Engineer: The target is a bacterial carboxyltransferase domain-containing protein: MPSIKVHKPGLCTTVQDIGRIGYQQFGIPVSGVMDEFAFTVANYLVESDKNNAVLEIPFLGPTLEFDFDATIAITGADIQPKINNQEVKMWQSINIKKGDTLSFGRLKTGIRSYLAFSAEIDVPVVMGSKSTLLKSKLGGFEGRQLKMGDIINFKILNFI

The starting design is a 64-residue minibinder: MKAEEIADDLLDNLDEYDDLSRKYGNSNPEVVIKLIKLEKKMMRILKKLYKRMEEEAAEEEEEQ

In silico complex, binder last:
């Protein structure tokens, strides 16, 4: 099963997409990414669906070990991403290989960064969204931020 | 103060920042000033967090 292992969770890393649109009349917040532009560009860069769920990363980034090959992109706040402790550039597609570790440096500017994948995060769709609503423990990865030791599974989609 | 406590303080301030941003957006100059001040505060807390995290890493090396 394609997955990532969370060695360090960051400060408050959550699974997000555009959010739960159409439920506000029932008192349910939209949730979803705080920066739609950064989110959209990240998914574009990895050639995923524009609403493919991402990791939203405020302030401190996680340390993630990949057990599969993927294309990723990091957008939003400048958080100095590294693969195997070597700097990689934001706002572009990056190839990452099985066994590689993605980590982040100190935040330079902004608040939230967005990590998109060429694969689909395998978490339940709840009310039309994979977004995390922390206050209600709803959606995303178990309704919560990531923790050390978490294993996040992915679906690799075959386009043919 | 432990790194975890500093992190909690940072997240509390982020919650306030988000609540203000959602409720008013950028249409109210007084709220914009509050958001700028809160962002500066969060950056100061983040700097303390970086420093404390480095100290705790060094302490763990010494203690094994």
């Amino acid at each position: 099963m394609p997955s990532i292992k969370v060695h360090k969770p960051g400060l408050c890393t959550t699974v997000q997409d555009i959010g739960r649109i159409g439920y506000q009349q029932f008192g349910i917040p939209v949730s979803g990414v705080m920066d739609e532009f950064a989110f959209t560009v990240a998914n574009y860069l990895v050639e995923s669906d524009k609403n493919n769920a991402v990791l939203e990363i405020p302030f401190l980034g996680p340390t993630l070990e990949f057990d599969f090959d993927a294309t990723i992109a990091i957008t939003g706040a400048d958080i100095q991403p590294k693969i195997n402790n070597q700097e990689v550039k934001m706002w572009q597609s990056i190839n990452i290989k099985k066994g590689d570790t993605l980590s982040f440096g100190r935040l330079k500017t902004g608040i939230r960064s967005y990590l998109a994948f060429s694969a689909e995060i395998d978490v339940p769709v709840v009310m039309g969204s994979k977004s995390t609503l922390l206050k209600s423990k709803l959606g995303g990865f178990e309704g919560r931020q990531l923790k050390m030791g978490d294993i996040i599974n992915f679906k690799i989609l075959n386009f043919i | 103060m432990k790194a975890e406590e500093i992190a909690d303080d940072l997240l509390d301030n982020l919650d306030e920042y988000d609540d203000l941003s959602r409720k008013y957006g950028n249409s109210n100059p007084e709220v914009v000033i509050k958001l700028i001040k809160l962002e500066k505060k969060m950056m100061r807390i983040l700097k303390k967090l970086y420093k404390r995290m480095e100290e705790e890493a060094a302490e763990e090396e010494e203690e094994q």

Where do they meet?

Analyst: Mostly on target loops. The binder's first helix covers target Leu11, Met34, Phe59, Ile111 and Arg112, and its second lies against target Phe59, Leu60, Arg106 and Leu107. All structures and binding effects here are computed, not measured.

Engineer: What happens with Leu10 to Met, Leu14 to Pro, Tyr50 to Gln and Met53 to Phe?

Analyst: This variant is expected to reduce affinity sharply and is discarded. It has no reliable pose. Binder Leu14 normally contacts target Pro58, Phe59 and Arg112, and proline may disrupt its helix, though the edits can't be separated.

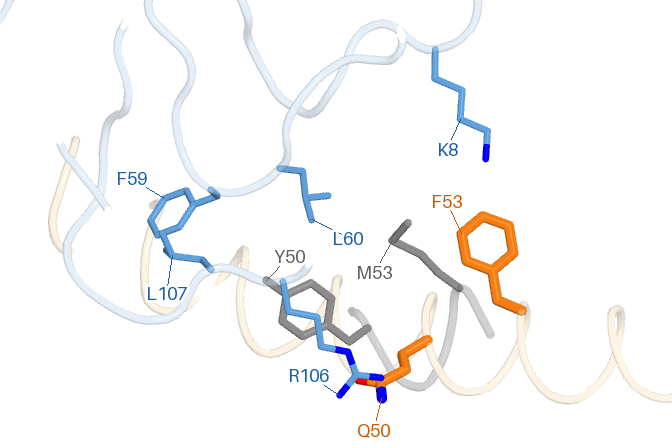
Tyr50 to Gln and Met53 to Phe on the earlier pose near target Leu60, Arg106 and Leu107, with old side chains gray, new ones orange and target residues blue. The close-ups each come from a single predicted structure, whose polar contacts are dashed; a bond that most other predictions lack is treated as absent in the text.

Engineer: And Leu46 to Tyr, in the second helix?

Analyst: That is expected to enhance affinity, making it the best design so far. Tyrosine keeps leucine's contacts with target Phe59, Leu60 and Leu107 and takes over binder Tyr50's hydrogen bond to the target Leu107 backbone. Binder Glu39 also gains contact with target Ile111. A ring with a hydroxyl plausibly suits this greasy patch edged by exposed backbone.

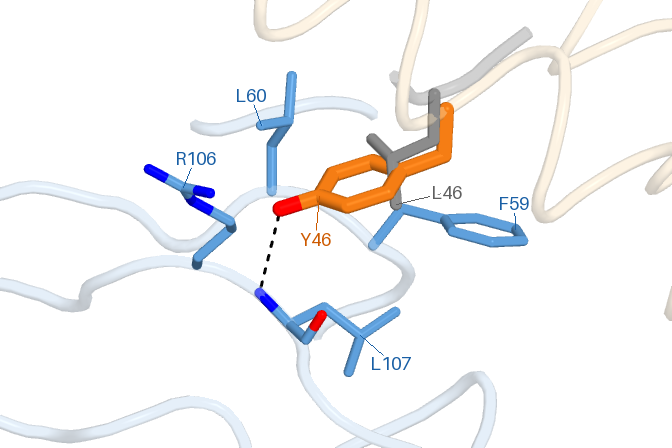
Leu46 to Tyr among target Phe59, Leu60, Arg106 and Leu107.

Engineer: Building on that, Lys37 to Arg?

Analyst: Predicted affinity is essentially unchanged. Neither side chain steadily touches the target, and lysine stays.

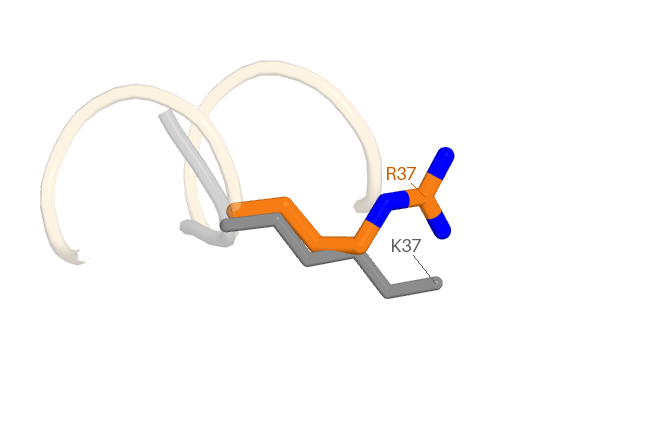
Lys37 to Arg, with no target residue nearby.

Engineer: What about Val31 to Ala?

Analyst: No real change in affinity is expected, so valine remains. The position is off the interface, although binder Met43 loses contact with target Leu107.

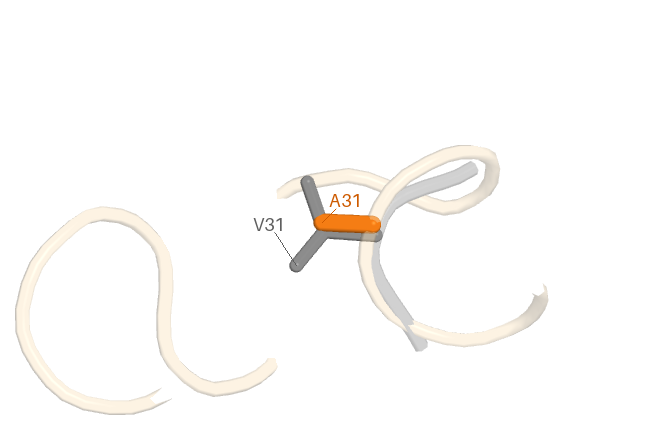
Val31 to Ala, with no target residue in range.

Engineer: Tyr17 to His, Arg22 to Ser, Leu49 to Asn and Met53 to Phe?

Analyst: Together they are expected to reduce affinity greatly, and none is kept. Binder positions 17 and 39 lose target Ile111, positions 46 and 49 lose target Leu60, and Ser22 only grazes target Met34. Binder Phe53 shifts from target Leu60 to target Leu11, and binder Glu60 reaches target Met148, but these gains apparently can't replace the lost packing.

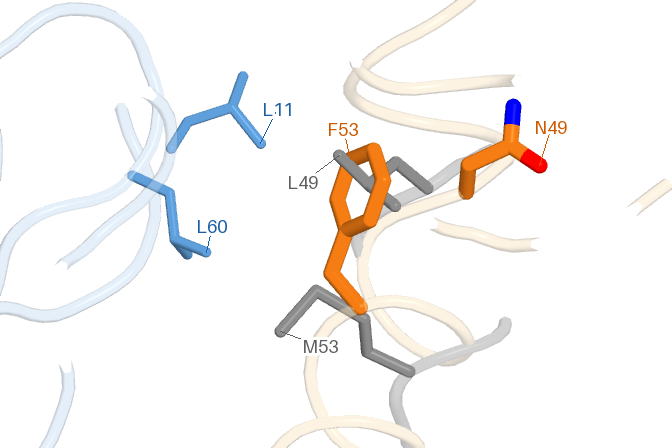
Met53 to Phe and Leu49 to Asn near target Leu11 and Leu60.

Engineer: How does Met53 to Gln fare?

Analyst: Modelled affinity holds about level, and methionine stays. Glutamine only brushes target Leu60, suggesting that methionine's closer contact contributes little.

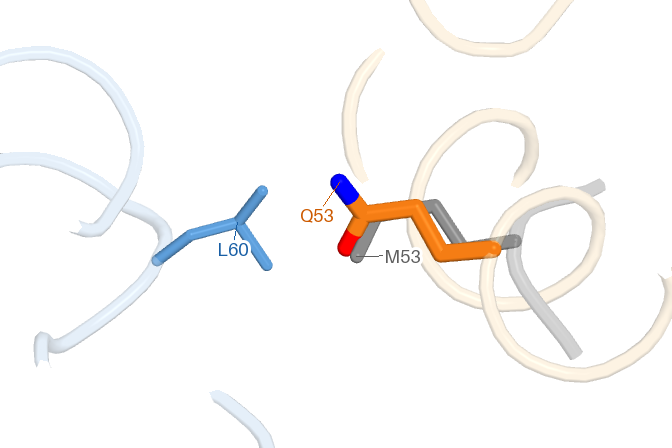
Met53 to Gln beside target Leu60.

Engineer: Lys47 to His?

Analyst: It is expected to leave affinity about the same and isn't adopted. Neither residue makes lasting contact with the target.

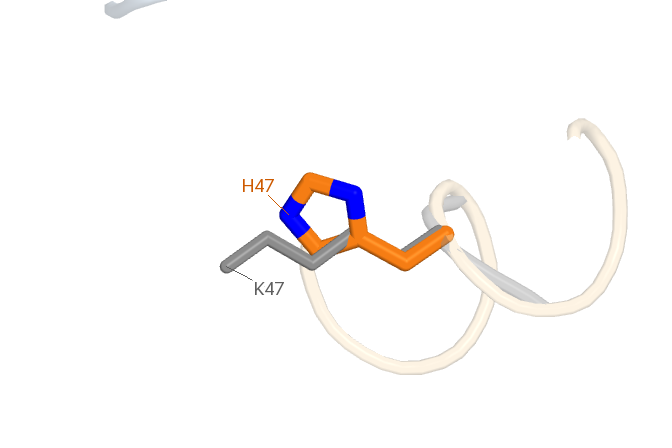
Lys47 to His, with no target residue close by.

Engineer: And Asp15 to Gln, in the first helix?

Analyst: Expected affinity hardly moves, so aspartate remains. Glutamine sits closer against target Lys135, but binder Leu14 loses target Phe59 and binder Met43 loses target Leu107, perhaps cancelling any gain.

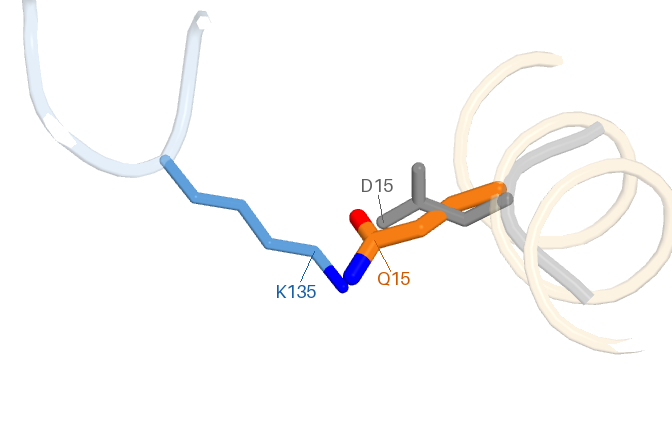
Asp15 to Gln beside target Lys135.

Engineer: What of Ala7 to Ile, Tyr17 to Lys, Asp18 to Glu and Tyr50 to Phe?

Analyst: The set is expected to reduce affinity severely and is dropped. With no trustworthy pose, the cause is uncertain. It removes the ring resting on target Ile111 and lengthens the acid paired with target Arg112, and either could matter.

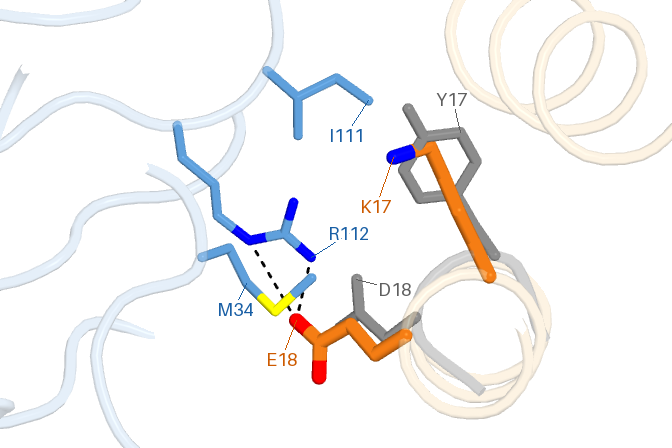
Asp18 to Glu and Tyr17 to Lys near target Met34, Ile111 and Arg112.

Engineer: Glu4 to Ser, Glu39 to Arg, Arg44 to Lys and Tyr46 to Leu?

Analyst: These are expected to reduce affinity and aren't kept. Binder Leu46 lacks tyrosine's contact with target Leu60, and the bond to target Leu107 returns to binder Tyr50. Binder Arg39 adds a hydrogen bond to the target Gly110 backbone, while positions 4 and 44 stay off the interface. Given the earlier single edit, losing Tyr46 is the likeliest cause.

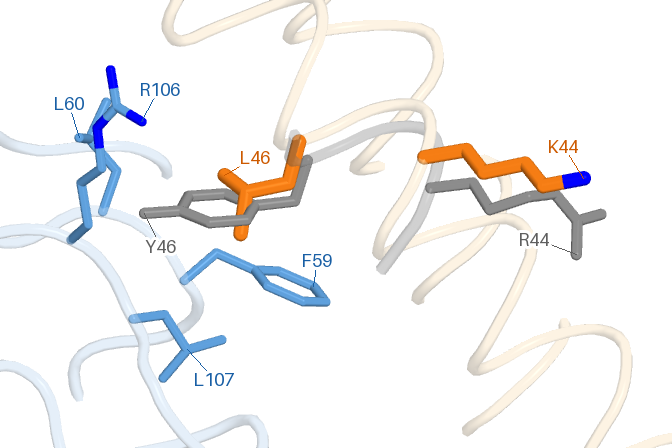
Tyr46 to Leu and Arg44 to Lys, with target Phe59, Leu60 and Leu107.

Engineer: Asp9 to Leu, Ser21 to Lys, Tyr50 to Val and Glu63 to Asn?

Analyst: This combination is expected to enhance affinity and becomes the best design so far. Binder Lys21 lies against target Met34, which the shorter serine scarcely reaches. Binder Val50 keeps target Arg106 but gives up target Leu60, and positions 9 and 63 make no steady contact. The added packing may help, but no edit can be credited alone.

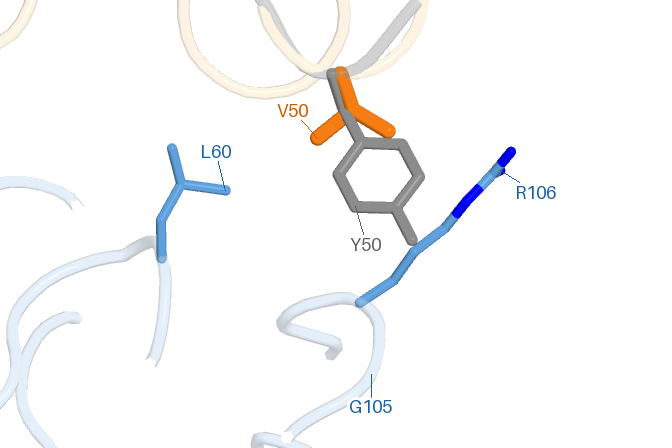
Tyr50 to Val near target Leu60, Gly105 and Arg106.

Engineer: From there, Glu39 to Lys?

Analyst: Affinity is predicted to stay similar, and glutamate remains. Both residues rest on target Ile111, so the carbon chain probably matters more than the charge.

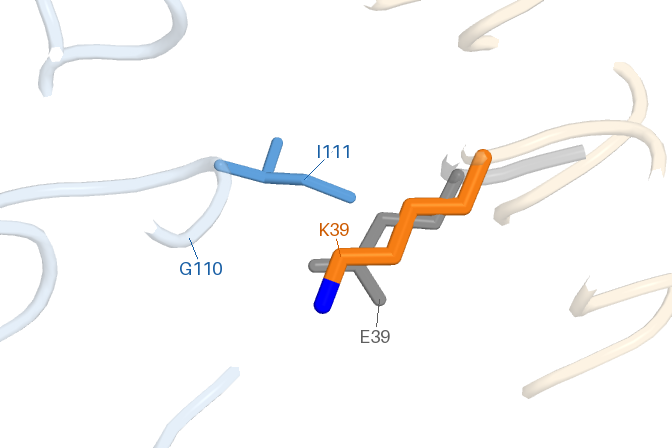
Glu39 to Lys beside target Gly110 and Ile111.

Engineer: How about Asp19 to Tyr, Lys21 to Phe, Glu39 to Phe and Leu49 to Met?

Analyst: That variant is expected to reduce affinity and is set aside. Binder Asp19's salt bridge to target Lys135 disappears, binder Tyr46 loses target Leu60, and binder Met49 only skims it. Phe21 still meets target Met34 and Phe39 covers target Gly110 and Ile111, seemingly without making up the losses.

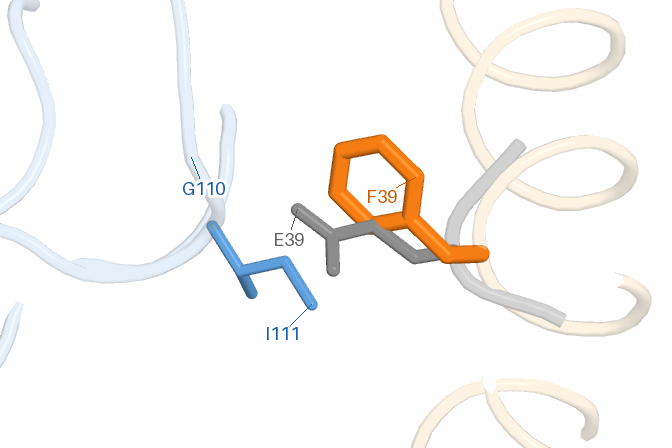
Glu39 to Phe beside target Gly110 and Ile111.

Engineer: Met53 to Leu?

Analyst: The prediction is for much the same affinity, so methionine stays. Both hydrophobic side chains contact target Leu60.

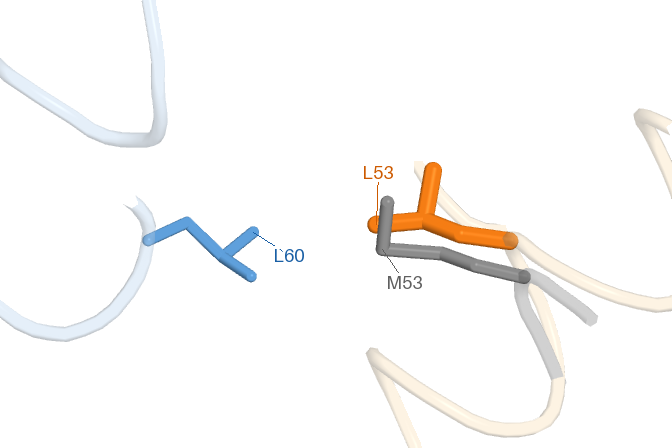
Met53 to Leu beside target Leu60.

Engineer: And binder Ala7 to Val, Leu11 to Ile, Tyr17 to Asn and Lys21 to Met?

Analyst: They are expected to reduce affinity steeply and are discarded. No dependable pose emerges. Valine and isoleucine branch near the backbone and may fit poorly by target Leu11 and Cys12, while asparagine offers target Ile111 little hydrophobic surface.

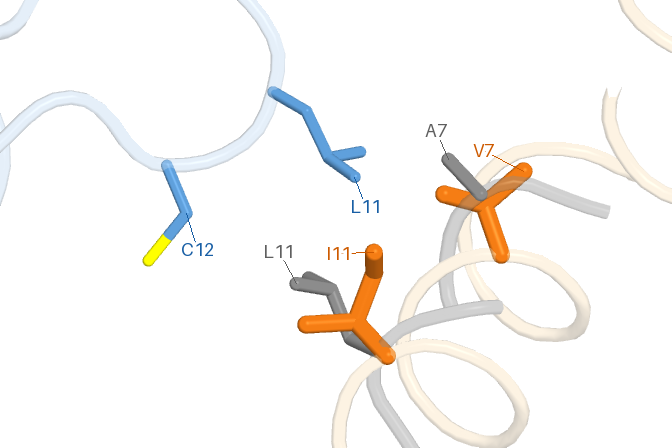
Binder Leu11 to Ile and Ala7 to Val on the earlier pose, near target Leu11 and Cys12.

Engineer: Ala7 to Leu, Leu14 to Val, Asp18 to Ser and Glu54 to Gly?

Analyst: This too is expected to reduce affinity greatly and is dropped. The pose is uncertain, but the acids that pair with target Arg112 and Arg106 are gone, and a smaller residue replaces the leucine on target Pro58 and Phe59. Any of these could contribute.

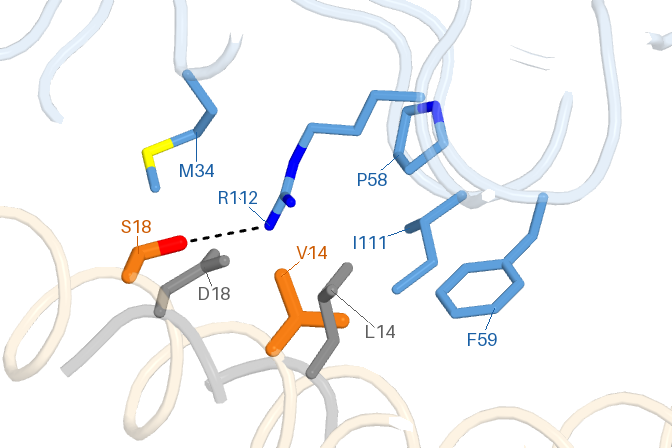
Leu14 to Val and Asp18 to Ser near target Met34, Pro58, Phe59 and Arg112.

Engineer: What does Tyr17 to Met do alone?

Analyst: It is expected to reduce affinity, so tyrosine stays. Methionine still touches target Ile111, but binder Arg22 loses target Met34. The rigid ring may seat this end of the helix better.

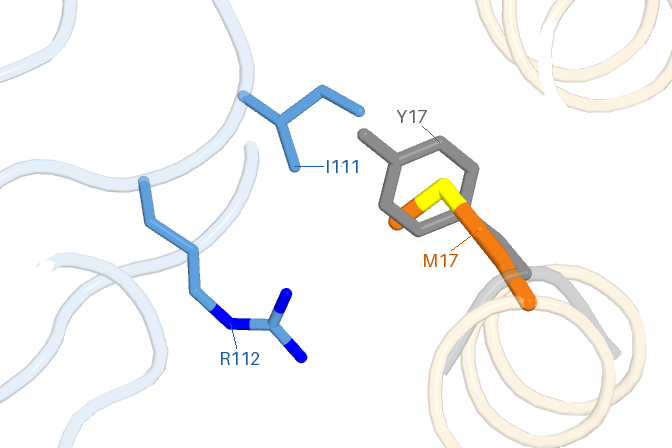
Tyr17 to Met near target Ile111 and Arg112.

Engineer: And Ala7 to Val alone?

Analyst: Valine is expected to reduce affinity, and alanine remains. It contacts target Leu11 more fully, yet binder Leu11 loses target Cys12, binder Leu14 loses target Pro58, and the salt bridge to target Lys135 breaks. The extra bulk may nudge the first helix away.

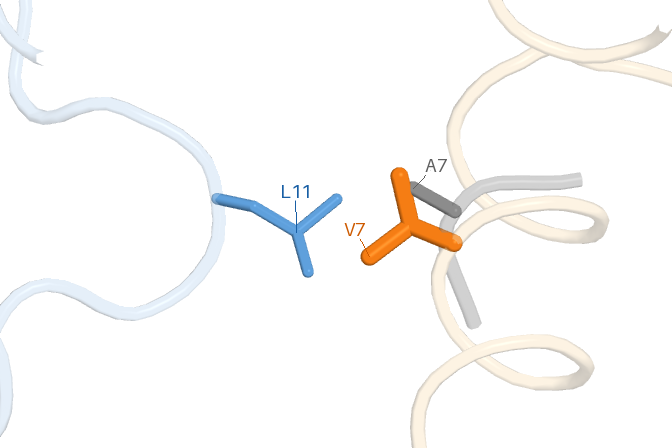
Ala7 to Val beside target Leu11.

Engineer: Leu10 to Ala, Leu14 to Glu, Lys21 to Leu and Tyr46 to Gln?

Analyst: These edits are expected to reduce affinity sharply and aren't adopted. There is no credible pose to inspect. Binder Leu10, Leu14 and Tyr46 normally surround target Phe59, so small or polar replacements probably dismantle that hydrophobic cluster.

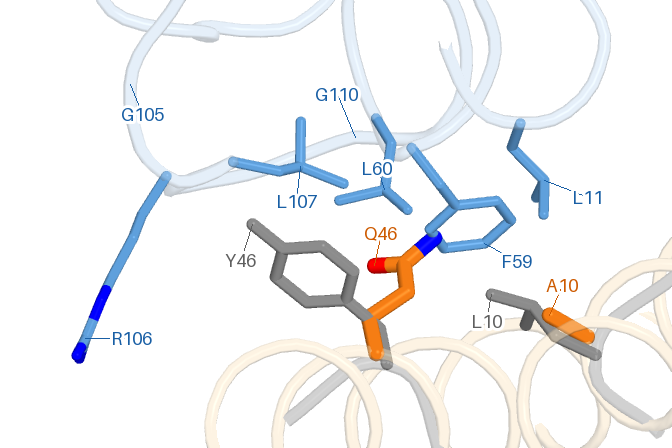
Tyr46 to Gln and Leu10 to Ala on the earlier pose, near target Leu11, Phe59, Leu60 and Leu107.

Engineer: Which design is best overall?

Analyst: The one carrying Leu46 to Tyr, Asp9 to Leu, Ser21 to Lys, Tyr50 to Val and Glu63 to Asn: MKAEEIADLLLDNLDEYDDLKRKYGNSNPEVVIKLIKLEKKMMRIYKKLVKRMEEEAAEEEENQ

Together these edits are expected to enhance affinity greatly over the start, and the interface is predicted with confidence.

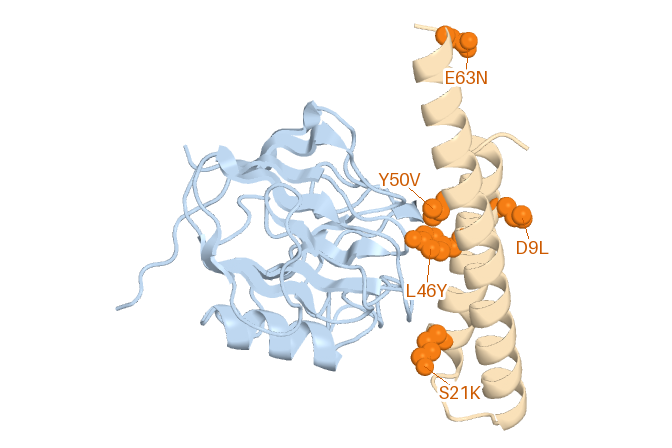
The final complex, with the target pale blue, the binder pale orange and side chains that differ from the start as orange spheres.

Engineer: So what does this target want from a binder?

Analyst: The predictions favor a hydrophobic center, with binder Leu10, Leu11, Leu14 and Met42 covering the patch formed by target Leu11, Cys12, Pro58 and Phe59. Single edits support tyrosine at binder position 46, for packing and a backbone hydrogen bond to target Leu107, tyrosine at 17 against target Ile111, and a small alanine at 7.

Around that center, the favored design pairs binder Asp18, Asp19 and Glu54 with target Arg112, Lys135 and Arg106, respectively. It also sets the long chains of Lys21 and Arg22 on target Met34, and Leu49 on target Leu60, though these positions change only in combined variants. Binder position 39 tolerates either charge, and 53 accepts glutamine or leucine.

The predictions argue against added bulk at binder position 7 and against replacing either tyrosine. Less directly, they disfavor proline, charge or smaller side chains in the hydrophobic center, and removal of the salt-bridging acids.